Student: The target is an AlpA family phage regulatory protein from Enterobacterales.

Target sequence: MNTTDTTDTTNAPSPLDEPLVDMKFITQFTGSTDKWFYKQIQEGKFPKPIKLGRSSRWQKSQVEAWLQARIDESCE

Starting antibody Fv, numbered sequentially along its heavy (H:) and light (L:) chains: VH: QVQLQQSGGGSVKPGGSLKLSCSASGFTYDIGWMSWVRQTPEKRLEWVASMRNDGSALYPDTVKGRFTISRDTVKNIVYLQMSSLRSEDTAMYYCVRMNGLSSYWGQGTTVTVSS VL: DVLLTQTPLSLPVSLGEQASISCRSSQSLLDSYGYNYLEWYLQKPGQSPKLLIYKASSRYSGVPDRFSGSGSGTDFTLKISRVEAEDLGIYYCFQNLYNTKTFGGGTKLEIK

This is the structural model for those sequences.
Amino acid sequence: MNTTDTTDTTNAPSPLDEPLVDMKFITQFTGSTDKWFYKQIQEGKFPKPIKLGRSSRWQKSQVEAWLQARIDESCE
Amino acid sequence: QVQLQQSGGGSVKPGGSLKLSCSASGFTYDIGWMSWVRQTPEKRLEWVASMRNDGSALYPDTVKGRFTISRDTVKNIVYLQMSSLRSEDTAMYYCVRMNGLSSYWGQGTTVTVSS
Amino acid sequence: DVLLTQTPLSLPVSLGEQASISCRSSQSLLDSYGYNYLEWYLQKPGQSPKLLIYKASSRYSGVPDRFSGSGSGTDFTLKISRVEAEDLGIYYCFQNLYNTKTFGGGTKLEIK
């Protein structure tokens, strides 16, 4: 029985190099509201935030990719 | 296939009212601004209304109090109710769905306000 | 309100020439996260406006690579490296950073 556990990701600090954004950016970028996004998070349809003390943050690229995926679902 | 199909419009005397409709189909998400943008006879583009998916709306001062954007979420129709129309409201009116990565425009509907 | 000033208002060109259109904003369109909320549209005769460029420099899907956008903050440029007949029409810049949304006055690209 082979159970590989090579999931250690000591990868370079690429996530640390990524800009973090807050809900203000997300609502400005997408044209939707904070209440709507918090509902999406609650329903598992939008990524949970990274918590930095009392602040919630997301990776900018994660938000961009999420929106692009929603657009791609609608395109022919 | 994403499509914004517009209807309504026409001619009306100053002081009159019209209601424009924009039927949205093919969208699998409810994100972004639904907006109305008009093009004057001089070919200038002017934003006149936007609505977010929670129903909140924004208007420029030029139409605030006279125009109302609204939506029917069951039918996926966005409306522009125009009241107290003036000759300067004469334009081609476009329904537009916009966000940070895309925009989709309807075919346009002509509104003429003249005596 | 944010004023977008396009120059020139009319741009006659010969086919195959380069065209350059300027858009200047009265306020910065660069947000604190590095986004320029400036878009370019082309309206061909008899059609609705079509998105060409978003985020000042990103080509929208299906837009030929002869179109390029540049600039940041308040000064932006659209270039067409080799104008084709299908490129003729009216070009608009558009800002969507502030609550009030604003278009430039337009630039008509036409055959010399």

Tutor: Every structure and effect here comes from a computed model of the complex, and none is measured.

Student: What happens with H:N99T, H:G100K and H:Y104F in CDR-H3?

Tutor: Predicted affinity is higher, and this candidate becomes the working design. H:T99 keeps the packing on target L67. H:K100 packs on target F29, where glycine made a backbone hydrogen bond, and H:F104 settles against target C75, which tyrosine only grazed. Added nonpolar contact may outweigh the loss of H:T28's hydrogen bonds to target S74, but no single replacement can take the credit.

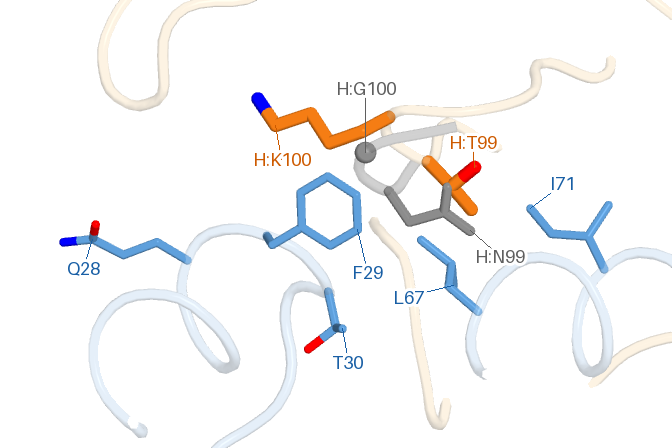
H:N99T and H:G100K near target F29, T30 and L67, with old side chains gray, new ones orange and target residues blue. Only one of the repeated predictions is pictured each time, with dashes for its possible hydrogen bonds; some don't hold up in repeat predictions, and the text doesn't count them.

Student: How about H:W33I in CDR-H1, H:L101F in CDR-H3 and L:K55N in CDR-L2?

Tutor: That candidate ranks far worse, with no reliable pose. In the working design, H:W33 lies on target T30 and G31, H:L101 packs among target F29, E64, L67, Q68 and I71, and L:K55 forms a salt bridge with target E64. Asparagine cannot supply that charge, and phenylalanine may fit the leucine's site poorly.

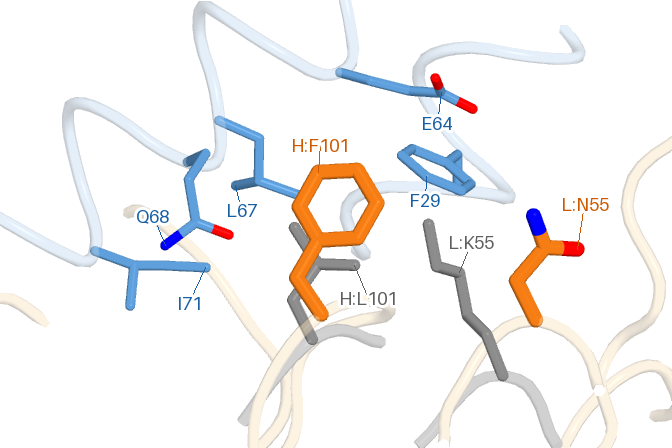
H:L101F and L:K55N with target F29, E64, L67, Q68 and I71.

Student: And H:S102R alone, in CDR-H3?

Tutor: It is expected to hurt. Arginine packs on target I71 as serine did, but H:W33 loses target T30 and L:Y35 loses target F25. A long, charged side chain beside a hydrophobic residue may nudge the binder out of place.

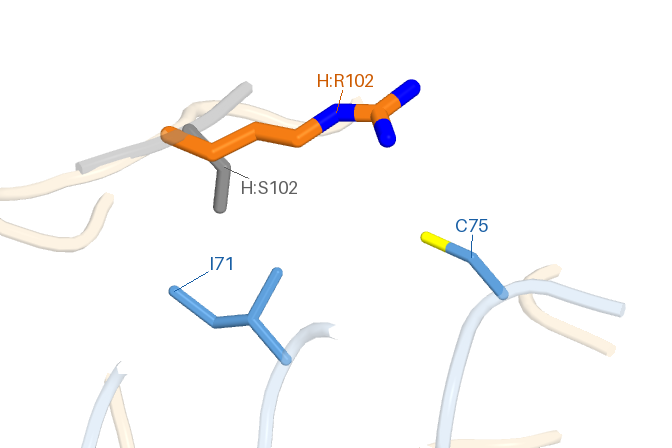
H:S102R beside target I71 and C75.

Student: What about H:G32D in CDR-H1 with L:Y35H in CDR-L1?

Tutor: Predicted binding is weaker. H:D32 retains glycine's backbone hydrogen bond to target T30. L:H35 hydrogen-bonds to target K60 and E64, but gives up tyrosine's packing on target F25 and F29. Polar contacts may be a poor trade for that aromatic cover, though the aspartate could also contribute.

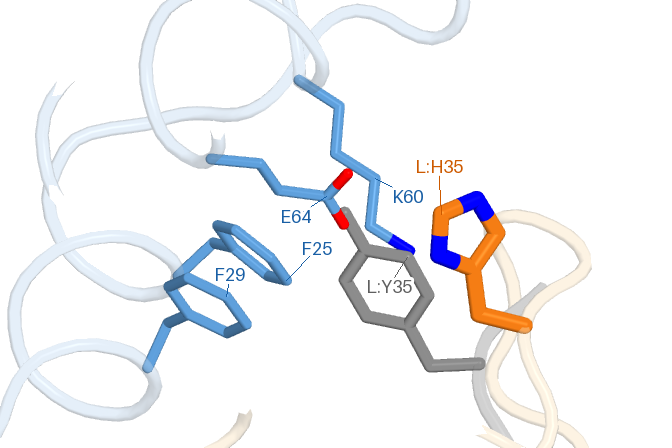
L:Y35H with target F25, F29, K60 and E64.

Student: What does L:D31N do in CDR-L1?

Tutor: Predicted affinity is much lower, and the model finds no convincing pose. The aspartate only brushes target F25, so its contacts do not explain this. Since asparagine is nearly the same size, the charge or a role in shaping the loop may matter.

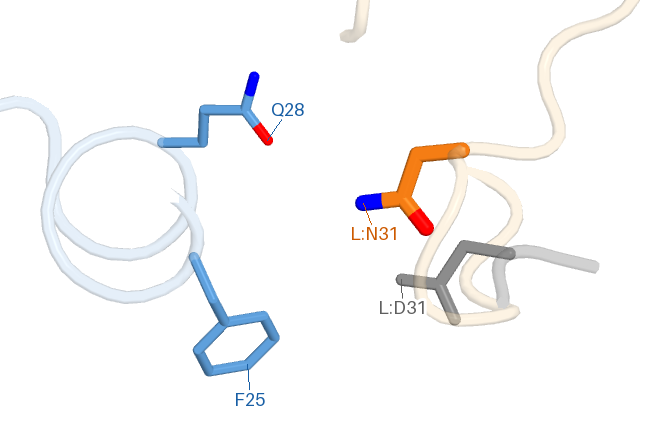
L:D31N near target F25 and Q28.

Student: Suppose we combine H:T99W with L:Y33D in CDR-L1?

Tutor: This is expected to be a weaker binder, and its placement is uncertain. H:T99 packed on target L67, where tryptophan may be too bulky. L:Y33 covered target V21 and F25, a greasy surface ill suited to aspartate. Either could be responsible.

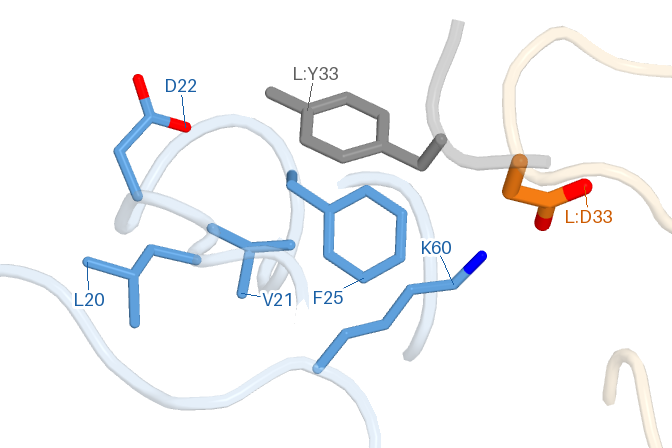
L:Y33D with target L20, V21, D22, F25 and K60.

Student: How do H:G32E, H:W33H and L:Y35Q fare?

Tutor: Together they rank worse. All three new residues make only glancing contact. The backbone hydrogen bond from H:G32 to target T30 goes, as do H:W33's packing on target T30 and G31, and L:Y35's aromatic packing and hydrogen bond to target E64. Both chains seem to loosen their hold.

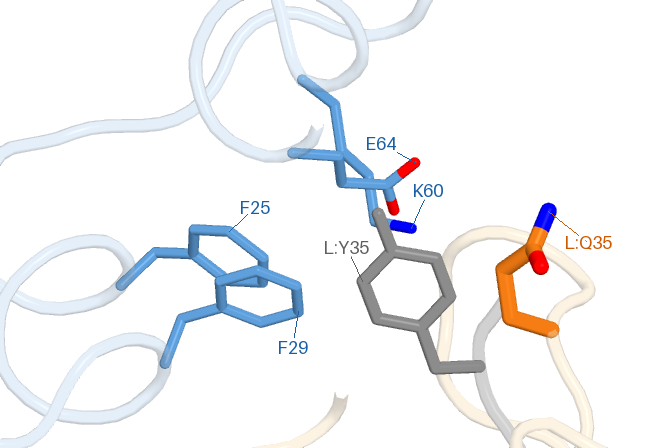
L:Y35Q with target F25, F29, K60 and E64.

Student: What of H:D30Q and H:I31L in CDR-H1, plus L:Y33P?

Tutor: Predicted affinity is about the same, so the working design stays. H:Q30 keeps the backbone hydrogen bond to target S32 and adds packing on target W36. H:L31 still sits against target W36, W66 and R70, trading L67 for T30. L:P33 loses target V21 but retains F25 and the backbone hydrogen bond to K60. Preserving the main contacts may be enough, although gains and losses could be cancelling.

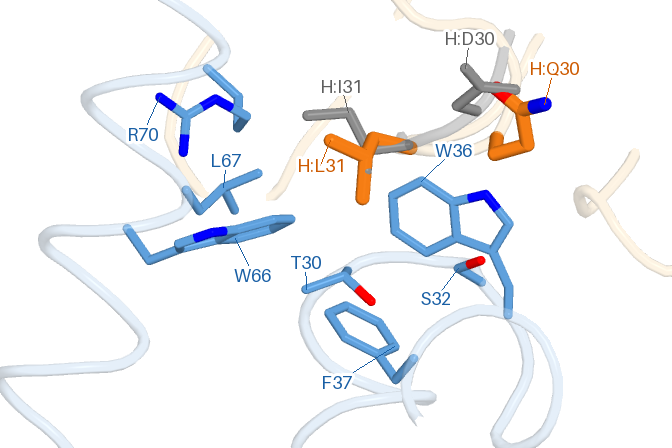
H:I31L and H:D30Q with target T30, S32, W36, W66, L67 and R70.

Student: And H:D30L with H:W33L?

Tutor: The pair is expected to hurt. H:L30 only skims target S32 and W36, without the backbone hydrogen bond to S32. H:L33 makes no lasting contact where tryptophan covered target T30 and G31. A broad ring may suit the exposed backbone at a glycine better than a branched side chain does.

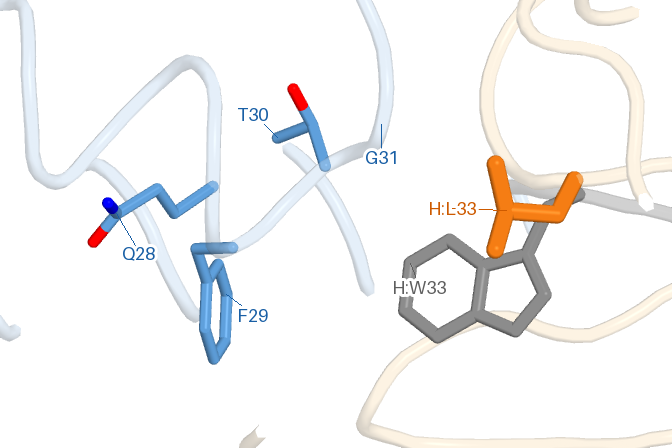
H:W33L near target Q28, F29, T30 and G31.

Student: What comes of H:L58Y in CDR-H2?

Tutor: It ranks better and becomes the working design. Neither leucine nor tyrosine touches the target consistently here. Elsewhere, H:R52 gains a hydrogen bond to the backbone of target T27, while H:W33 loses target T30. The effect may be indirect, and the contacts do not settle its cause.

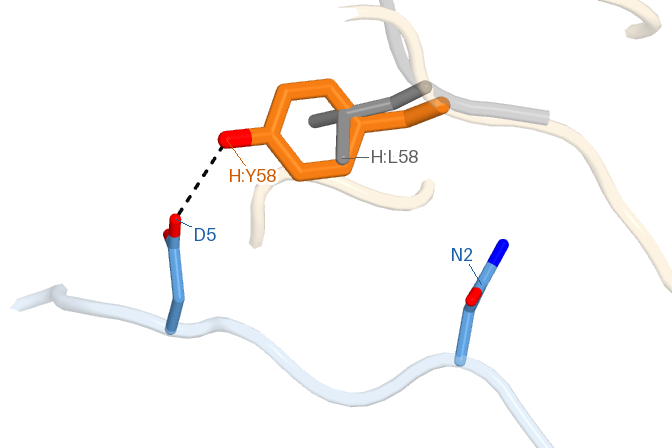
H:L58Y with target N2 and D5, the old binder laid onto the new pose.

Student: How about H:Y29N in CDR-H1 and H:R52Y in CDR-H2?

Tutor: Predicted binding is much weaker. The pose shifts, with H:N29 against target S32 and W36, whereas tyrosine packed on target R70. H:Y52 hardly reaches the target and loses the hydrogen bond to T27. H:I31 also leaves target W36 and W66, and H:V2 leaves target S74. The ring of H:Y29 may help hold this edge in register, but its replacement is not tested alone.

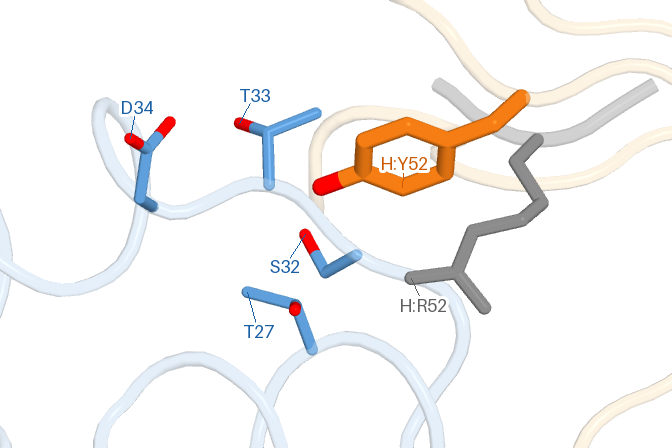
H:R52Y near target T27, S32, T33 and D34, the old binder laid onto the new pose.

Student: What if H:Y58L and H:K100G restore those starting residues?

Tutor: Predicted affinity is lower. H:L58 still has no stable contact, and H:R52 loses its bond to target T27. H:G100 makes a backbone hydrogen bond to target F29 in place of lysine's packing. The result fits the earlier gain from H:Y58, so it cannot establish the lysine's own value.

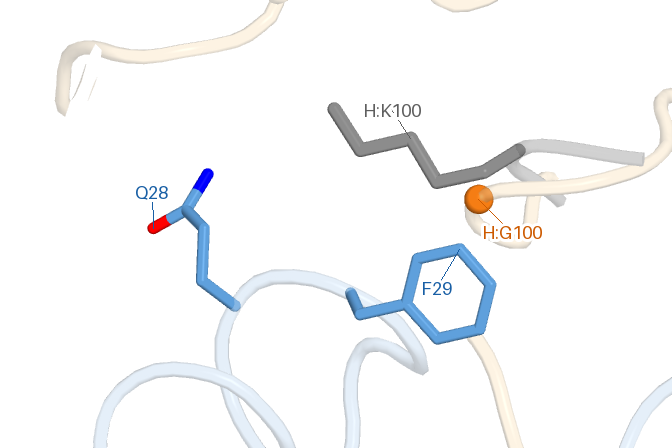
H:K100G beside target Q28 and F29.

Student: What happens with H:R52E and H:L101M?

Tutor: This is expected to be a much stronger binder, and it is the new working design. H:E52 has no persistent contact, so the bond to target T27 is dispensable here. H:M101 keeps leucine's packing on target F29, E64, L67 and Q68, but releases I71. H:K100 now adds packing on target Q28 and a backbone hydrogen bond to F29, and H:T99 gains target L67. Flexible methionine may let CDR-H3 seat more closely, though the charge reversal could matter as well.

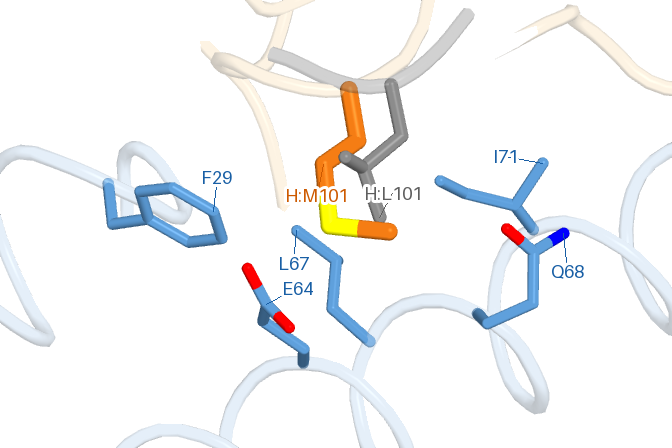
H:L101M among target F29, E64, L67, Q68 and I71.

Student: And L:Y37D in CDR-L1?

Tutor: It ranks far worse, and no dependable pose emerges. The tyrosine packs on target F29. Aspartate removes that ring and puts a charge beside a hydrophobic side chain, which is probably costly.

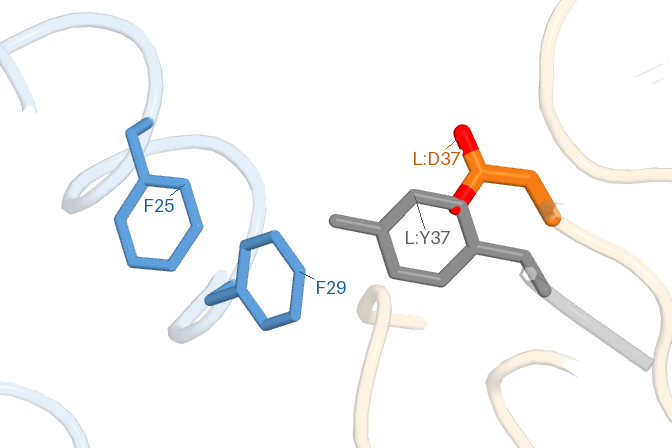
L:Y37D near target F25 and F29.

Student: What about going back with H:T99N, H:K100G and H:M101L?

Tutor: Predicted affinity is far lower, with the pose unresolved. The outgoing residues together cover target Q28, F29, T30, E64, L67 and Q68. The starting design does dock with asparagine, glycine and leucine here, so their suitability appears to depend on the rest of the antibody.

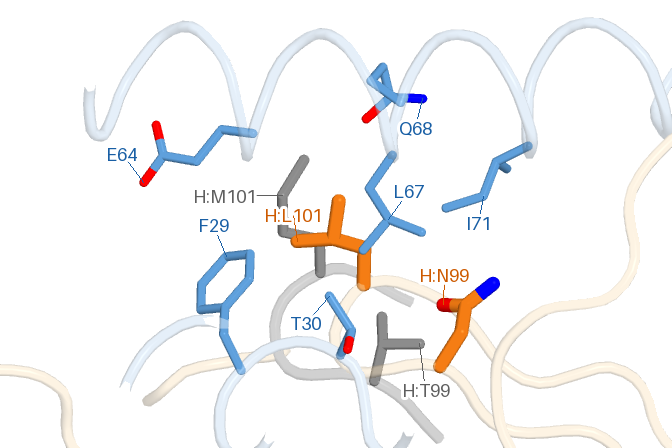
H:M101L and H:T99N with target F29, T30, E64, L67, Q68 and I71.

Student: How do H:M101F, H:S102R and L:D31T turn out?

Tutor: They are expected to hurt greatly, and the model cannot place the binder with confidence. Rigid phenylalanine may crowd methionine's site between target F29 and L67. H:S102R, beside target I71, already ranks worse alone, and L:D31T removes the aspartate near target F25 that asparagine could not replace. Any of them could contribute.

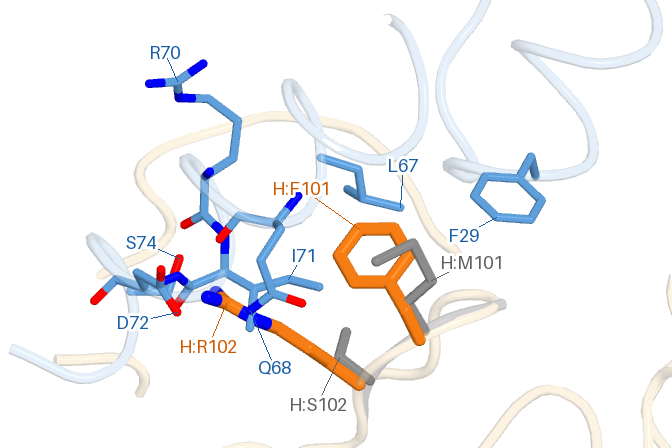
H:M101F and H:S102R with target F29, L67, Q68 and I71, the variant laid onto the earlier design's pose.

Student: Which design is best overall?

Tutor: The one carrying H:R52E, H:L58Y, H:N99T, H:G100K, H:L101M and H:Y104F. It ranks far better than the start, with a confidently predicted interface.

Final sequence: VH: QVQLQQSGGGSVKPGGSLKLSCSASGFTYDIGWMSWVRQTPEKRLEWVASMENDGSAYYPDTVKGRFTISRDTVKNIVYLQMSSLRSEDTAMYYCVRMTKMSSFWGQGTTVTVSS VL: DVLLTQTPLSLPVSLGEQASISCRSSQSLLDSYGYNYLEWYLQKPGQSPKLLIYKASSRYSGVPDRFSGSGSGTDFTLKISRVEAEDLGIYYCFQNLYNTKTFGGGTKLEIK

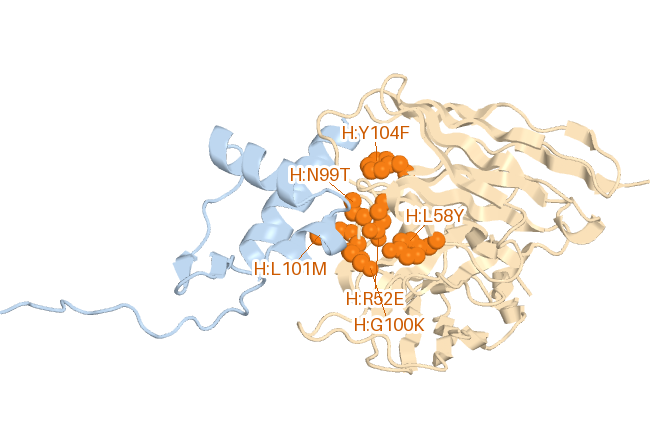
The whole final complex, with the target pale blue, the binder pale orange and side chains that differ from the start as orange spheres.

Student: So what does this target want from a binder?

Tutor: The predictions favor close packing around the target's helical residues F25, F29 and L67. In CDR-H3, that means compact H:T99 on L67, H:K100 along Q28 and F29, flexible H:M101 between F29 and L67, small H:S102 by I71, and H:F104 at S74 and C75. Several of these preferences rest on grouped replacements.

From the light chain, they favor aromatic L:Y35 and L:Y37 against target F29, nonpolar cover for target F25 at L:33, and positive L:K55 opposite target E64. In CDR-H1, they favor rings at H:29 and H:33, an aliphatic residue at H:31 against target W36 and W66, and H:G32 with its backbone bond to target T30. H:Y58 and L:D31 are worth keeping despite little direct contact, as is H:E52, which arrives with the methionine.

They disfavor aspartate at L:37, arginine at H:102 and losing the aspartate at L:31. With less certainty, they also argue against bulky rings at H:99 or H:101, and against trading the interface's aromatic residues for smaller polar ones.